# Fitting an antibody to the strands and loops of a BppU-domain protein

This site posed a problem of mixed chemistry. Its strands and loops set nonpolar side chains beside carboxylates and exposed backbone, so a binder had to cover greasy surface without stranding the polar groups around it. The target was a BppU N-terminal domain-containing protein from an Acidobacteriota bacterium, possibly a single domain of it, and the binder was an antibody Fv.

Target sequence: MPAGIYNFTCDQGATFERVIEITNYDDSIVDLSGKTGRMQVRKDIESASALIELTTENNRMTFDSNAGSITLLISAADTAALQFSGIYDLEVVSSDGTVDRVLQGIFDLDENVTT

Starting Fv: VH: EVQLQESGPSLVKPSQTLSLTCSVTGDLVKNRVWSWIRKFPGNKLEYMGYIYNEDRTYYHPSLKSRISITRDTSKNQHYLQLSSVTTEDTATYYCANFSLKYWGEGTLVTVSA VL: DIVLTQSPATLSVTPGDSVSLSCRASQSVNDHLHWYQQKSHESPRLLIKYASESVSGIPSRFSGSGSGTDFTLSINSVETEDFGMYFCQQSYLMPYTFGGGTKLEIK

In silico complex, binder last:
Amino acid sequence: MPAGIYNFTCDQGATFERVIEITNYDDSIVDLSGKTGRMQVRKDIESASALIELTTENNRMTFDSNAGSITLLISAADTAALQFSGIYDLEVVSSDGTVDRVLQGIFDLDENVTT
Amino acid sequence: EVQLQESGPSLVKPSQTLSLTCSVTGDLVKNRVWSWIRKFPGNKLEYMGYIYNEDRTYYHPSLKSRISITRDTSKNQHYLQLSSVTTEDTATYYCANFSLKYWGEGTLVTVSA
Amino acid sequence: DIVLTQSPATLSVTPGDSVSLSCRASQSVNDHLHWYQQKSHESPRLLIKYASESVSGIPSRFSGSGSGTDFTLSINSVETEDFGMYFCQQSYLMPYTFGGGTKLEIK
Repeated sequence: MPAGIYNFTCDQGATFERVIEITNYDDSIVDLSGKTGRMQVRKDIESASALIELTTENNRMTFDSNAGSITLLISAADTAALQFSGIYDLEVVSSDGTVDRVLQGIFDLDENVTT
Repeated sequence: EVQLQESGPSLVKPSQTLSLTCSVTGDLVKNRVWSWIRKFPGNKLEYMGYIYNEDRTYYHPSLKSRISITRDTSKNQHYLQLSSVTTEDTATYYCANFSLKYWGEGTLVTVSA
Repeated sequence: DIVLTQSPATLSVTPGDSVSLSCRASQSVNDHLHWYQQKSHESPRLLIKYASESVSGIPSRFSGSGSGTDFTLSINSVETEDFGMYFCQQSYLMPYTFGGGTKLEIK
């Protein structure tokens, strides 16, 4: 399955929560059972470190295997600390170590203006 | 807060290249993703594309052979070029941020002989 | 491209009326549907983001609902400054697309 192009907009200083439904090319639900996930947001492909990382292990990513959906979550404190828009990919890792890149795109950061 | 302002010629002849500048204040062009949108007579809006950086741009498929979006981070500006224009390219052109929350004032460009 | 169809094309109302504007997508856009107001000689103004999320500085009489393919913008008790064009816009897939607009005018 080639990676789908999907873009996010994150409001700086607000909780970021998005639910993504992942489907195969034939529109069937992607099997997420027993798998883990990783999403890294970087300023450039060559950047040494991510601006932020979301994983099934750091409470920023949750799989719903029955729905074939992924919930992304970044706390308001963490979004307040972000300063740059970035690029990302999202990988799903099987128990045998197979890595599938299921999404890629822009992670856009809108600066928050207190009102 | 982010402010955007379009500038460039208001009249372009057919077959020429339309060139517009978006000047940004209140944020750095290098830190965000920037969009161009146009509005045709009759209130039809078309998303033209975006620039993230020199290696990552997006162009509407119908414009891909004629459009270029570039930036100059030292001037805090980004640019639209649309080549081989016809009268069908007459529109009000807007620059905006990626989420389309902040818009420039728009500039009417008329393509006429 | 995802086609957004807005209805009605024109809505004539008296100040104080409550109205609903419809936007239908040719395929699911989840909640990635946004509403804009554009008055004559002005730039579009974001009213509602992600189908139903409020935008700072926008009067509370504007609200949005829907998901998937069917979306509604509601204006409770229209005021004279609300007349103008209203557009929906989807950000689910590139290219971003806009609806054809609904003109809200005084009866």

All structures and outcomes here were computed, and none was measured. Antibody residues carry H: or L: for the heavy or light chain and are numbered sequentially along each chain; target residues have no prefix. Each variant was built on the current lead, initially the starting Fv, and compared with it.

## 1. H:Ser99Ala

H:Ser99Ala ranked worse than the starting design. In CDR-H3, the serine had rested against Thr9 and hydrogen-bonded to Asp110. Alanine kept the Thr9 contact but had no hydroxyl to offer the carboxylate, which probably accounted for the cost.

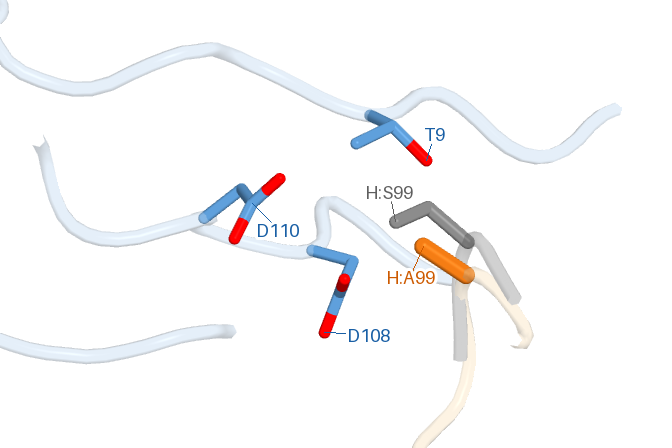
H:Ser99Ala near Thr9, Asp108 and Asp110, with the old side chain in gray, the new one in orange and target residues in blue. Dashes in these pictures mark polar contacts in a single prediction; the description keeps to bonds found in a majority of the models.

## 2. H:Ser99His

Histidine in place of H:Ser99 was predicted to weaken binding greatly. The complex could no longer be modelled with confidence, leaving no new contacts to read. An imidazole can donate a hydrogen bond, but it may have been too bulky for the serine's place by Thr9 and Asp110.

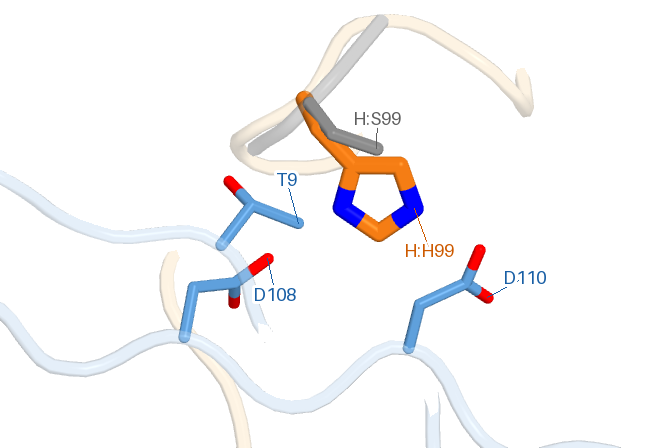
H:Ser99His beside Thr9, Asp108 and Asp110.

## 3. H:Phe98Tyr

The H:Phe98Tyr variant scored far below the current lead. This CDR-H3 phenylalanine had lain against Asn7, Ile106 and Asp108, whereas tyrosine gave no reliable docking. Since only a hydroxyl was added, the ring's tip may have had neither spare room nor a suitable polar partner.

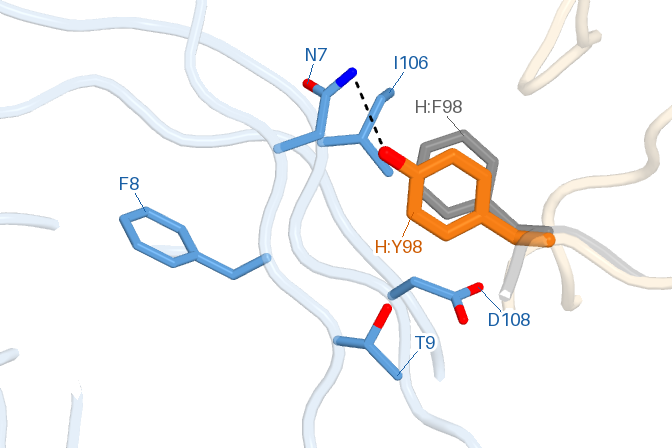
H:Phe98Tyr with Asn7, Phe8, Thr9, Ile106 and Asp108.

## 4. H:Ser99Asp

H:Ser99Asp was expected to hurt badly, and the Fv's placement became uncertain. Serine had supplied a hydrogen bond to Asp110. Aspartate would instead bring a negative charge up to that carboxylate, with Asp108 and Asp11 nearby, so repulsion was a likely contributor.

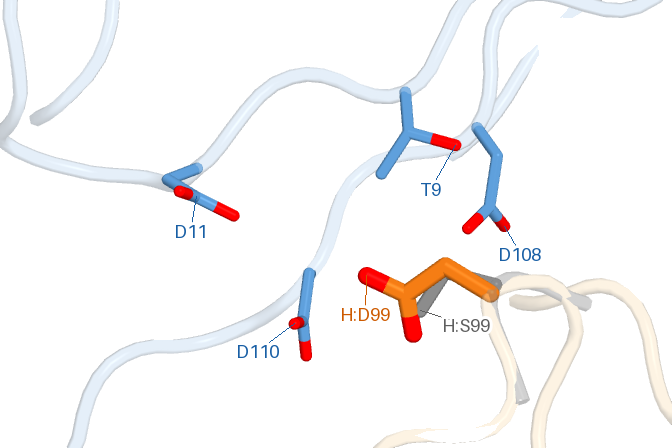
H:Ser99Asp among Thr9, Asp11, Asp108 and Asp110.

## 5. H:Tyr52Thr and L:Lys49Leu

Together, H:Tyr52Thr and L:Lys49Leu ranked worse. The CDR-H2 tyrosine had covered Ser85, Gly86, Ile87 and Ile106 and hydrogen-bonded to the backbone of Lys43 and Ser85; threonine only grazed Ile106. In the light-chain framework, leucine gave up the lysine's salt bridge to Asp11 and found no lasting replacement.

H:Asn53 picked up the Ser85 backbone, but H:Glu54 came close to the like-charged Asp44, and H:Arg56 left Ile87. Either substitution could have caused the decline.

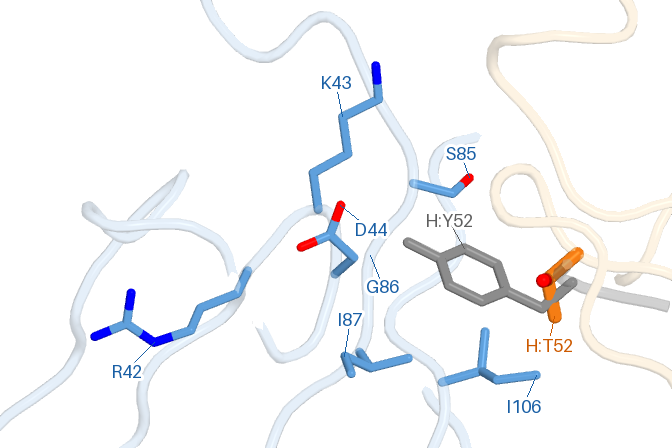
H:Tyr52Thr with Arg42, Lys43, Asp44, Ser85, Gly86, Ile87 and Ile106.

## 6. H:Phe98Trp

With H:Phe98Trp, predicted binding weakened sharply, and no trustworthy complex emerged. The larger indole presumably could not fit where the phenyl ring had met Asn7, Ile106 and Asp108. Aromatic character alone was evidently insufficient.

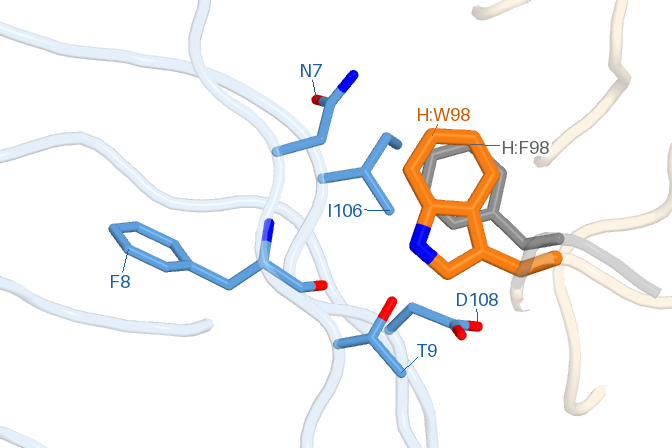
H:Phe98Trp, laid onto the earlier design's pose, with Asn7, Phe8, Thr9, Ile106 and Asp108.

## 7. H:Tyr52Leu and H:Ser99Gly

Combining H:Tyr52Leu with H:Ser99Gly gave a variant that scored below the current lead. Leucine retained contact with Gly86 and Ile106 but could not make the tyrosine's hydrogen bonds. Glycine lost both Thr9 and the bond to Asp110, merely brushing Asp108. That loss echoed the alanine variant, although this pair alone could not apportion the cost.

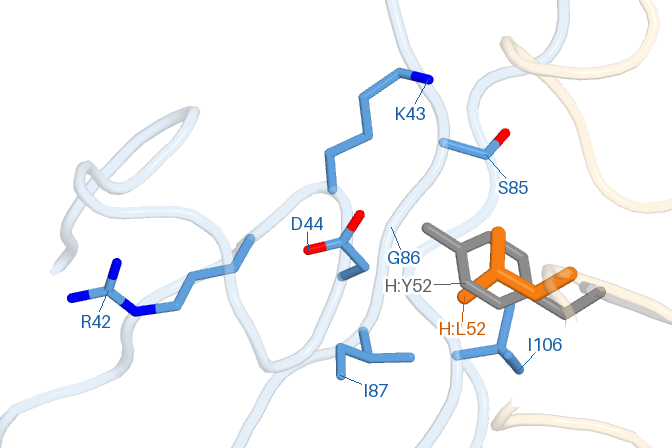
H:Tyr52Leu near Arg42, Lys43, Asp44, Ser85, Gly86, Ile87 and Ile106.

## 8. H:Phe98Ser

H:Phe98Ser ranked far worse, with no dependable binding mode. Serine was probably too small and polar to replace the ring's cover over Asn7, Ile106 and Asp108. The position had now fared badly with both larger and smaller side chains, suggesting a close fit of shape.

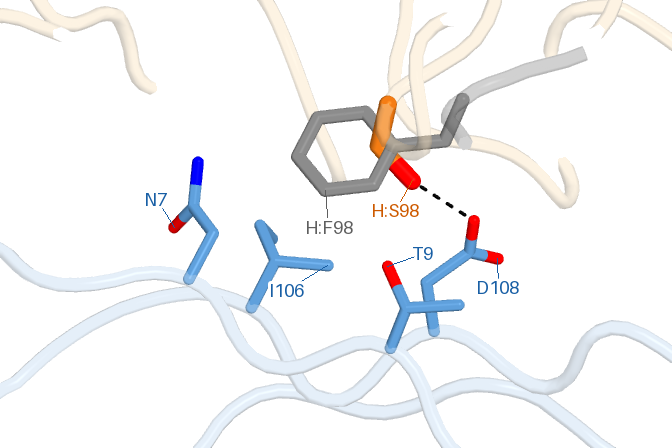
H:Phe98Ser with Asn7, Thr9, Ile106 and Asp108.

## 9. H:Ser99Lys

The H:Ser99Lys substitution was expected to hurt severely, and it left the docking unresolved. A positive charge might seem suited to Asp110, but lysine carries its charge far beyond the reach of serine's hydroxyl. Taken with histidine and aspartate, this suggested a cramped position that rejected larger side chains whatever their charge.

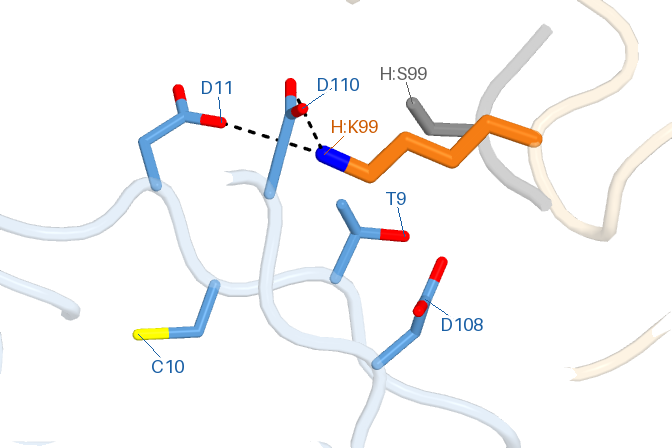
H:Ser99Lys beside Thr9, Cys10, Asp11, Asp108 and Asp110.

## 10. H:Tyr52Leu

On its own, H:Tyr52Leu was predicted to strengthen binding, and it became the current lead. Leucine sat against Ser85, Gly86 and Ile106, giving up the tyrosine's Ile87 contact and backbone hydrogen bonds. Elsewhere, H:Lys30 approached the like-charged Lys43.

The contacts did not readily explain the gain, though a compact nonpolar side chain may have fitted better over the glycine and Ile106. The result also pointed to H:Ser99Gly as the liability in variant 7.

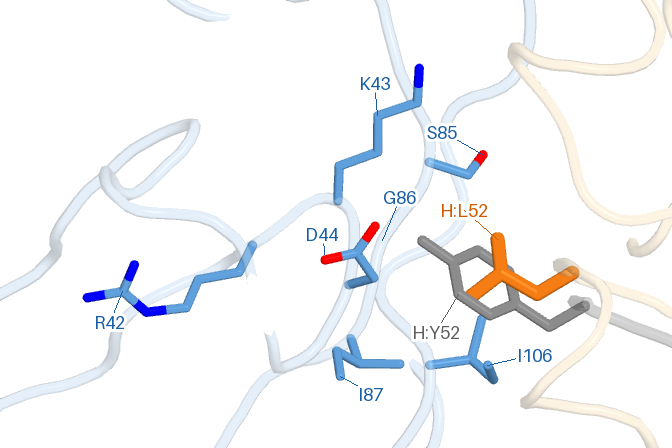
H:Tyr52Leu against Arg42, Lys43, Asp44, Ser85, Gly86, Ile87 and Ile106.

## 11. H:Leu52Asn and H:Phe98Leu

The pair H:Leu52Asn and H:Phe98Leu scored far below the new lead, and neither side chain could be placed with confidence. Both original residues had touched Ile106. Asparagine made one contact polar while leucine removed the flat ring from the other, plausibly undermining the same nonpolar patch. Their separate effects remained unknown.

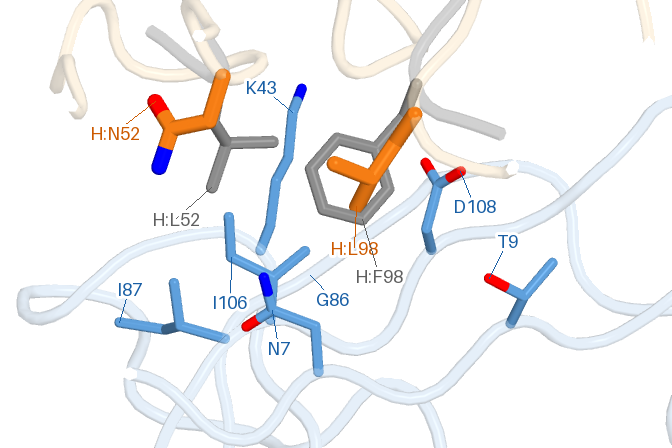
H:Phe98Leu and H:Leu52Asn with Asn7, Thr9, Lys43, Gly86, Ile87, Ile106 and Asp108.

## 12. H:Arg56Thr and H:Lys101Arg

H:Arg56Thr with H:Lys101Arg ranked better, and both were carried forward. In CDR-H2, arginine had leaned on Ile87, whereas threonine only skimmed Ile87 and Ile106. In CDR-H3, lysine had made glancing contact with Glu111, and its arginine replacement lay against Val113. H:Asp55 also came near the like-charged Glu46.

The Val113 contact may have helped, as might removing a long, charged side chain from beside the isoleucines, but neither substitution was tested alone.

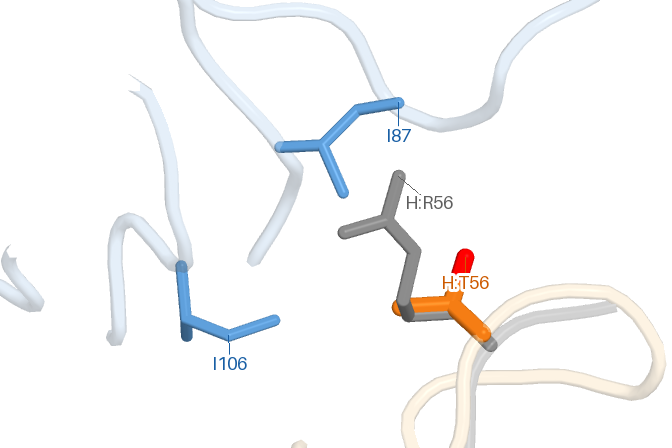
H:Arg56Thr beside Ile87 and Ile106.

## 13. H:Leu52Arg

Changing H:Leu52 to arginine was predicted to weaken binding. The new side chain reached Ile87 and kept Ile106 but left Ser85 and Gly86. H:Asn53 gained contact with Lys43 and a hydrogen bond to Asp44, while one acidic pairing replaced another: H:Glu54 approached Asp44 as H:Asp55 left Glu46. A long cation probably suited this partly nonpolar patch less well than leucine did.

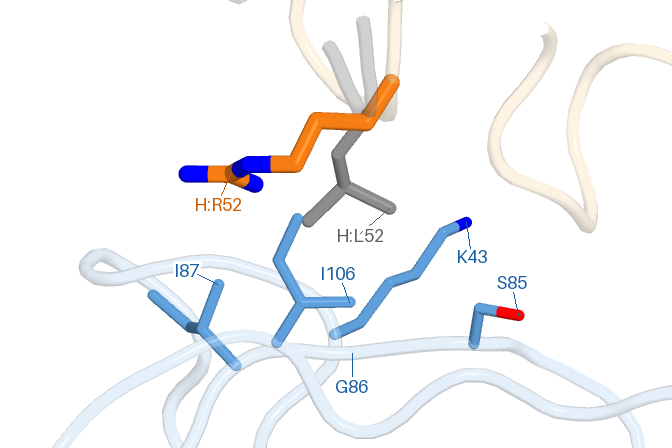
H:Leu52Arg with Lys43, Ser85, Gly86, Ile87 and Ile106.

## 14. L:His32Asp

L:His32Asp scored above the current lead and replaced it. In CDR-L1, histidine and aspartate both touched Tyr6 and hydrogen-bonded to it, so the contacts alone did not explain the improvement. A carboxylate may have been the better acceptor for the tyrosine hydroxyl. The nearby Arg18 might also have favored a negative charge, although no salt bridge appeared.

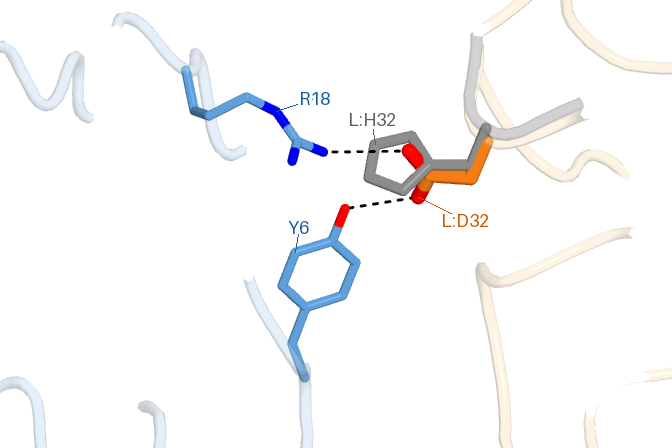
L:His32Asp near Tyr6 and Arg18.

## 15. H:Tyr102Ala and L:Lys49Arg

The variant carrying H:Tyr102Ala and L:Lys49Arg ranked far worse. In CDR-H3, alanine lost the tyrosine's hydrogen bond to the Glu111 backbone and made no persistent contact. Arginine extended the lysine's salt bridging from Asp11 to Asp110 as well.

The Fv shifted on the target. H:Arg32 paired with Glu111, H:Tyr50 engaged Asn7, and the like-charge approaches of H:Asp27 and H:Lys30 disappeared, but H:Asn31 lost its backbone hydrogen bond to Ser85. Better-looking charge pairing thus did not make up for the other changes, and either substitution could have driven the shift.

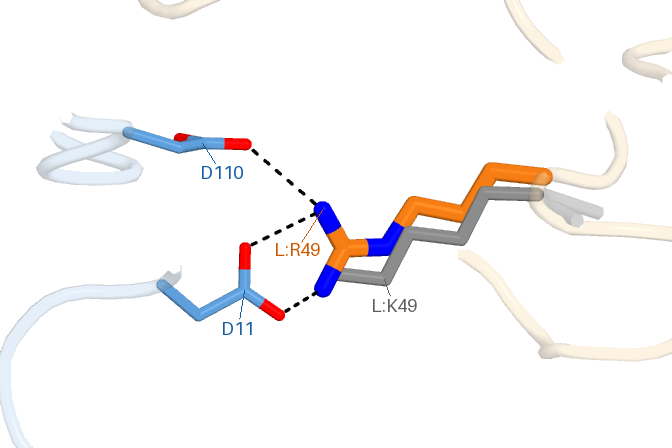
L:Lys49Arg with Asp11 and Asp110.

## 16. H:Gly26Ser

H:Gly26Ser was expected to hurt. The CDR-H1 glycine had only grazed Glu111, and serine made no consistent contact, yet the loop's interactions changed. H:Val29 met Leu109 and Glu111, while H:Lys30 left Lys43 and bonded backbone to backbone with Gln83. H:Asn31 and H:Arg32 lost their hydrogen bonds to the backbone of Ser85 and Gln83, respectively. Glycine may have permitted a loop conformation that serine disfavored.

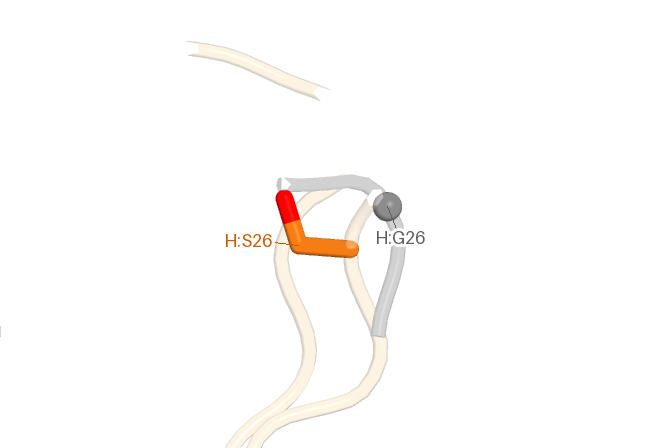
H:Gly26Ser, with no target residue close enough to be drawn.

## 17. H:Asp27Asn

H:Asp27Asn ranked about level with the current lead, which was retained. In CDR-H1, the amide turned a like-charge approach to Glu111 into a hydrogen bond. H:Arg32 gained a salt bridge to Glu111 and a hydrogen bond to Gln12, and H:Lys30 moved away from Lys43. Why these apparently favorable changes brought no gain was unclear from the contacts.

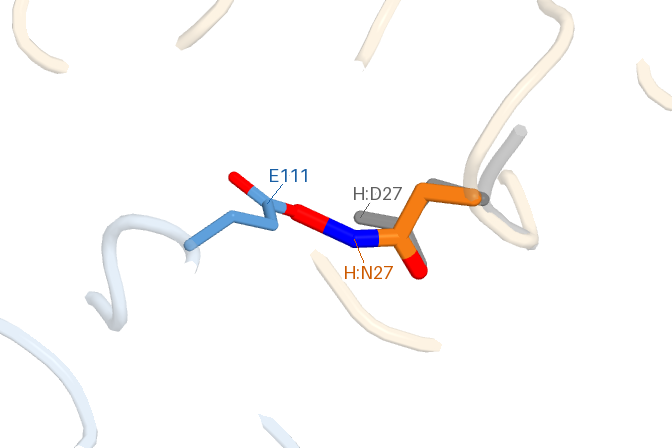
H:Asp27Asn beside Glu111.

## The final design and the target's preferences

The best design overall was variant 14, carrying H:Tyr52Leu, H:Arg56Thr, H:Lys101Arg and L:His32Asp. It ranked far better than the starting Fv, and its interface was predicted with confidence.

Final Fv: VH: EVQLQESGPSLVKPSQTLSLTCSVTGDLVKNRVWSWIRKFPGNKLEYMGYILNEDTTYYHPSLKSRISITRDTSKNQHYLQLSSVTTEDTATYYCANFSLRYWGEGTLVTVSA VL: DIVLTQSPATLSVTPGDSVSLSCRASQSVNDDLHWYQQKSHESPRLLIKYASESVSGIPSRFSGSGSGTDFTLSINSVETEDFGMYFCQQSYLMPYTFGGGTKLEIK

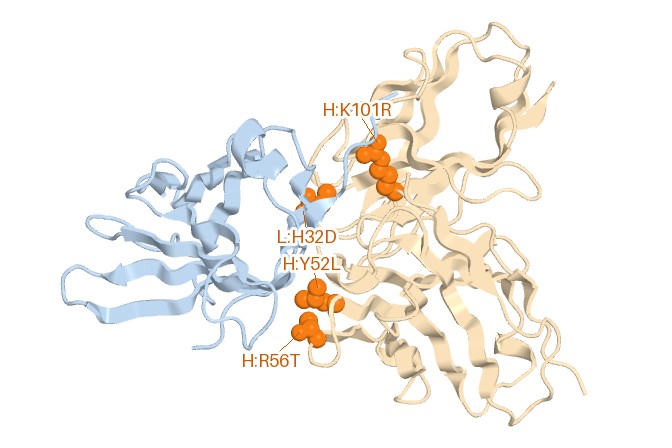
The final complex, with the target in pale blue, the binder in pale orange and the side chains that differ from the start as orange spheres.

The predictions favored nonpolar cover around Ile106, supplied by H:Phe98, H:Tyr50 and H:Leu52. Phenylalanine was preferred to every alternative tried at H:98, and leucine outranked tyrosine and arginine at H:52. Next to that patch, Asp110 took hydrogen bonds from H:Asn97 and H:Ser99, with H:99 favoring a small side chain that kept its hydroxyl.

At the margins, the models favored aspartate at L:32 against Tyr6, and H:Thr56 with H:Arg101 as a pair. Gly26 in the heavy chain appeared to support the bonds from H:Asn31 and H:Arg32 to the target backbone. L:Lys49 paired with Asp11 and H:Tyr102 bonded to the Glu111 backbone; both looked worth keeping, though neither was changed alone.

The predictions argued against resizing H:Phe98, putting bulk or charge at H:99, and assuming that extra salt bridges or fewer like-charge neighbors would improve a design. This target appeared to reward close fit and well-placed hydrogen bonds more than added charge pairing.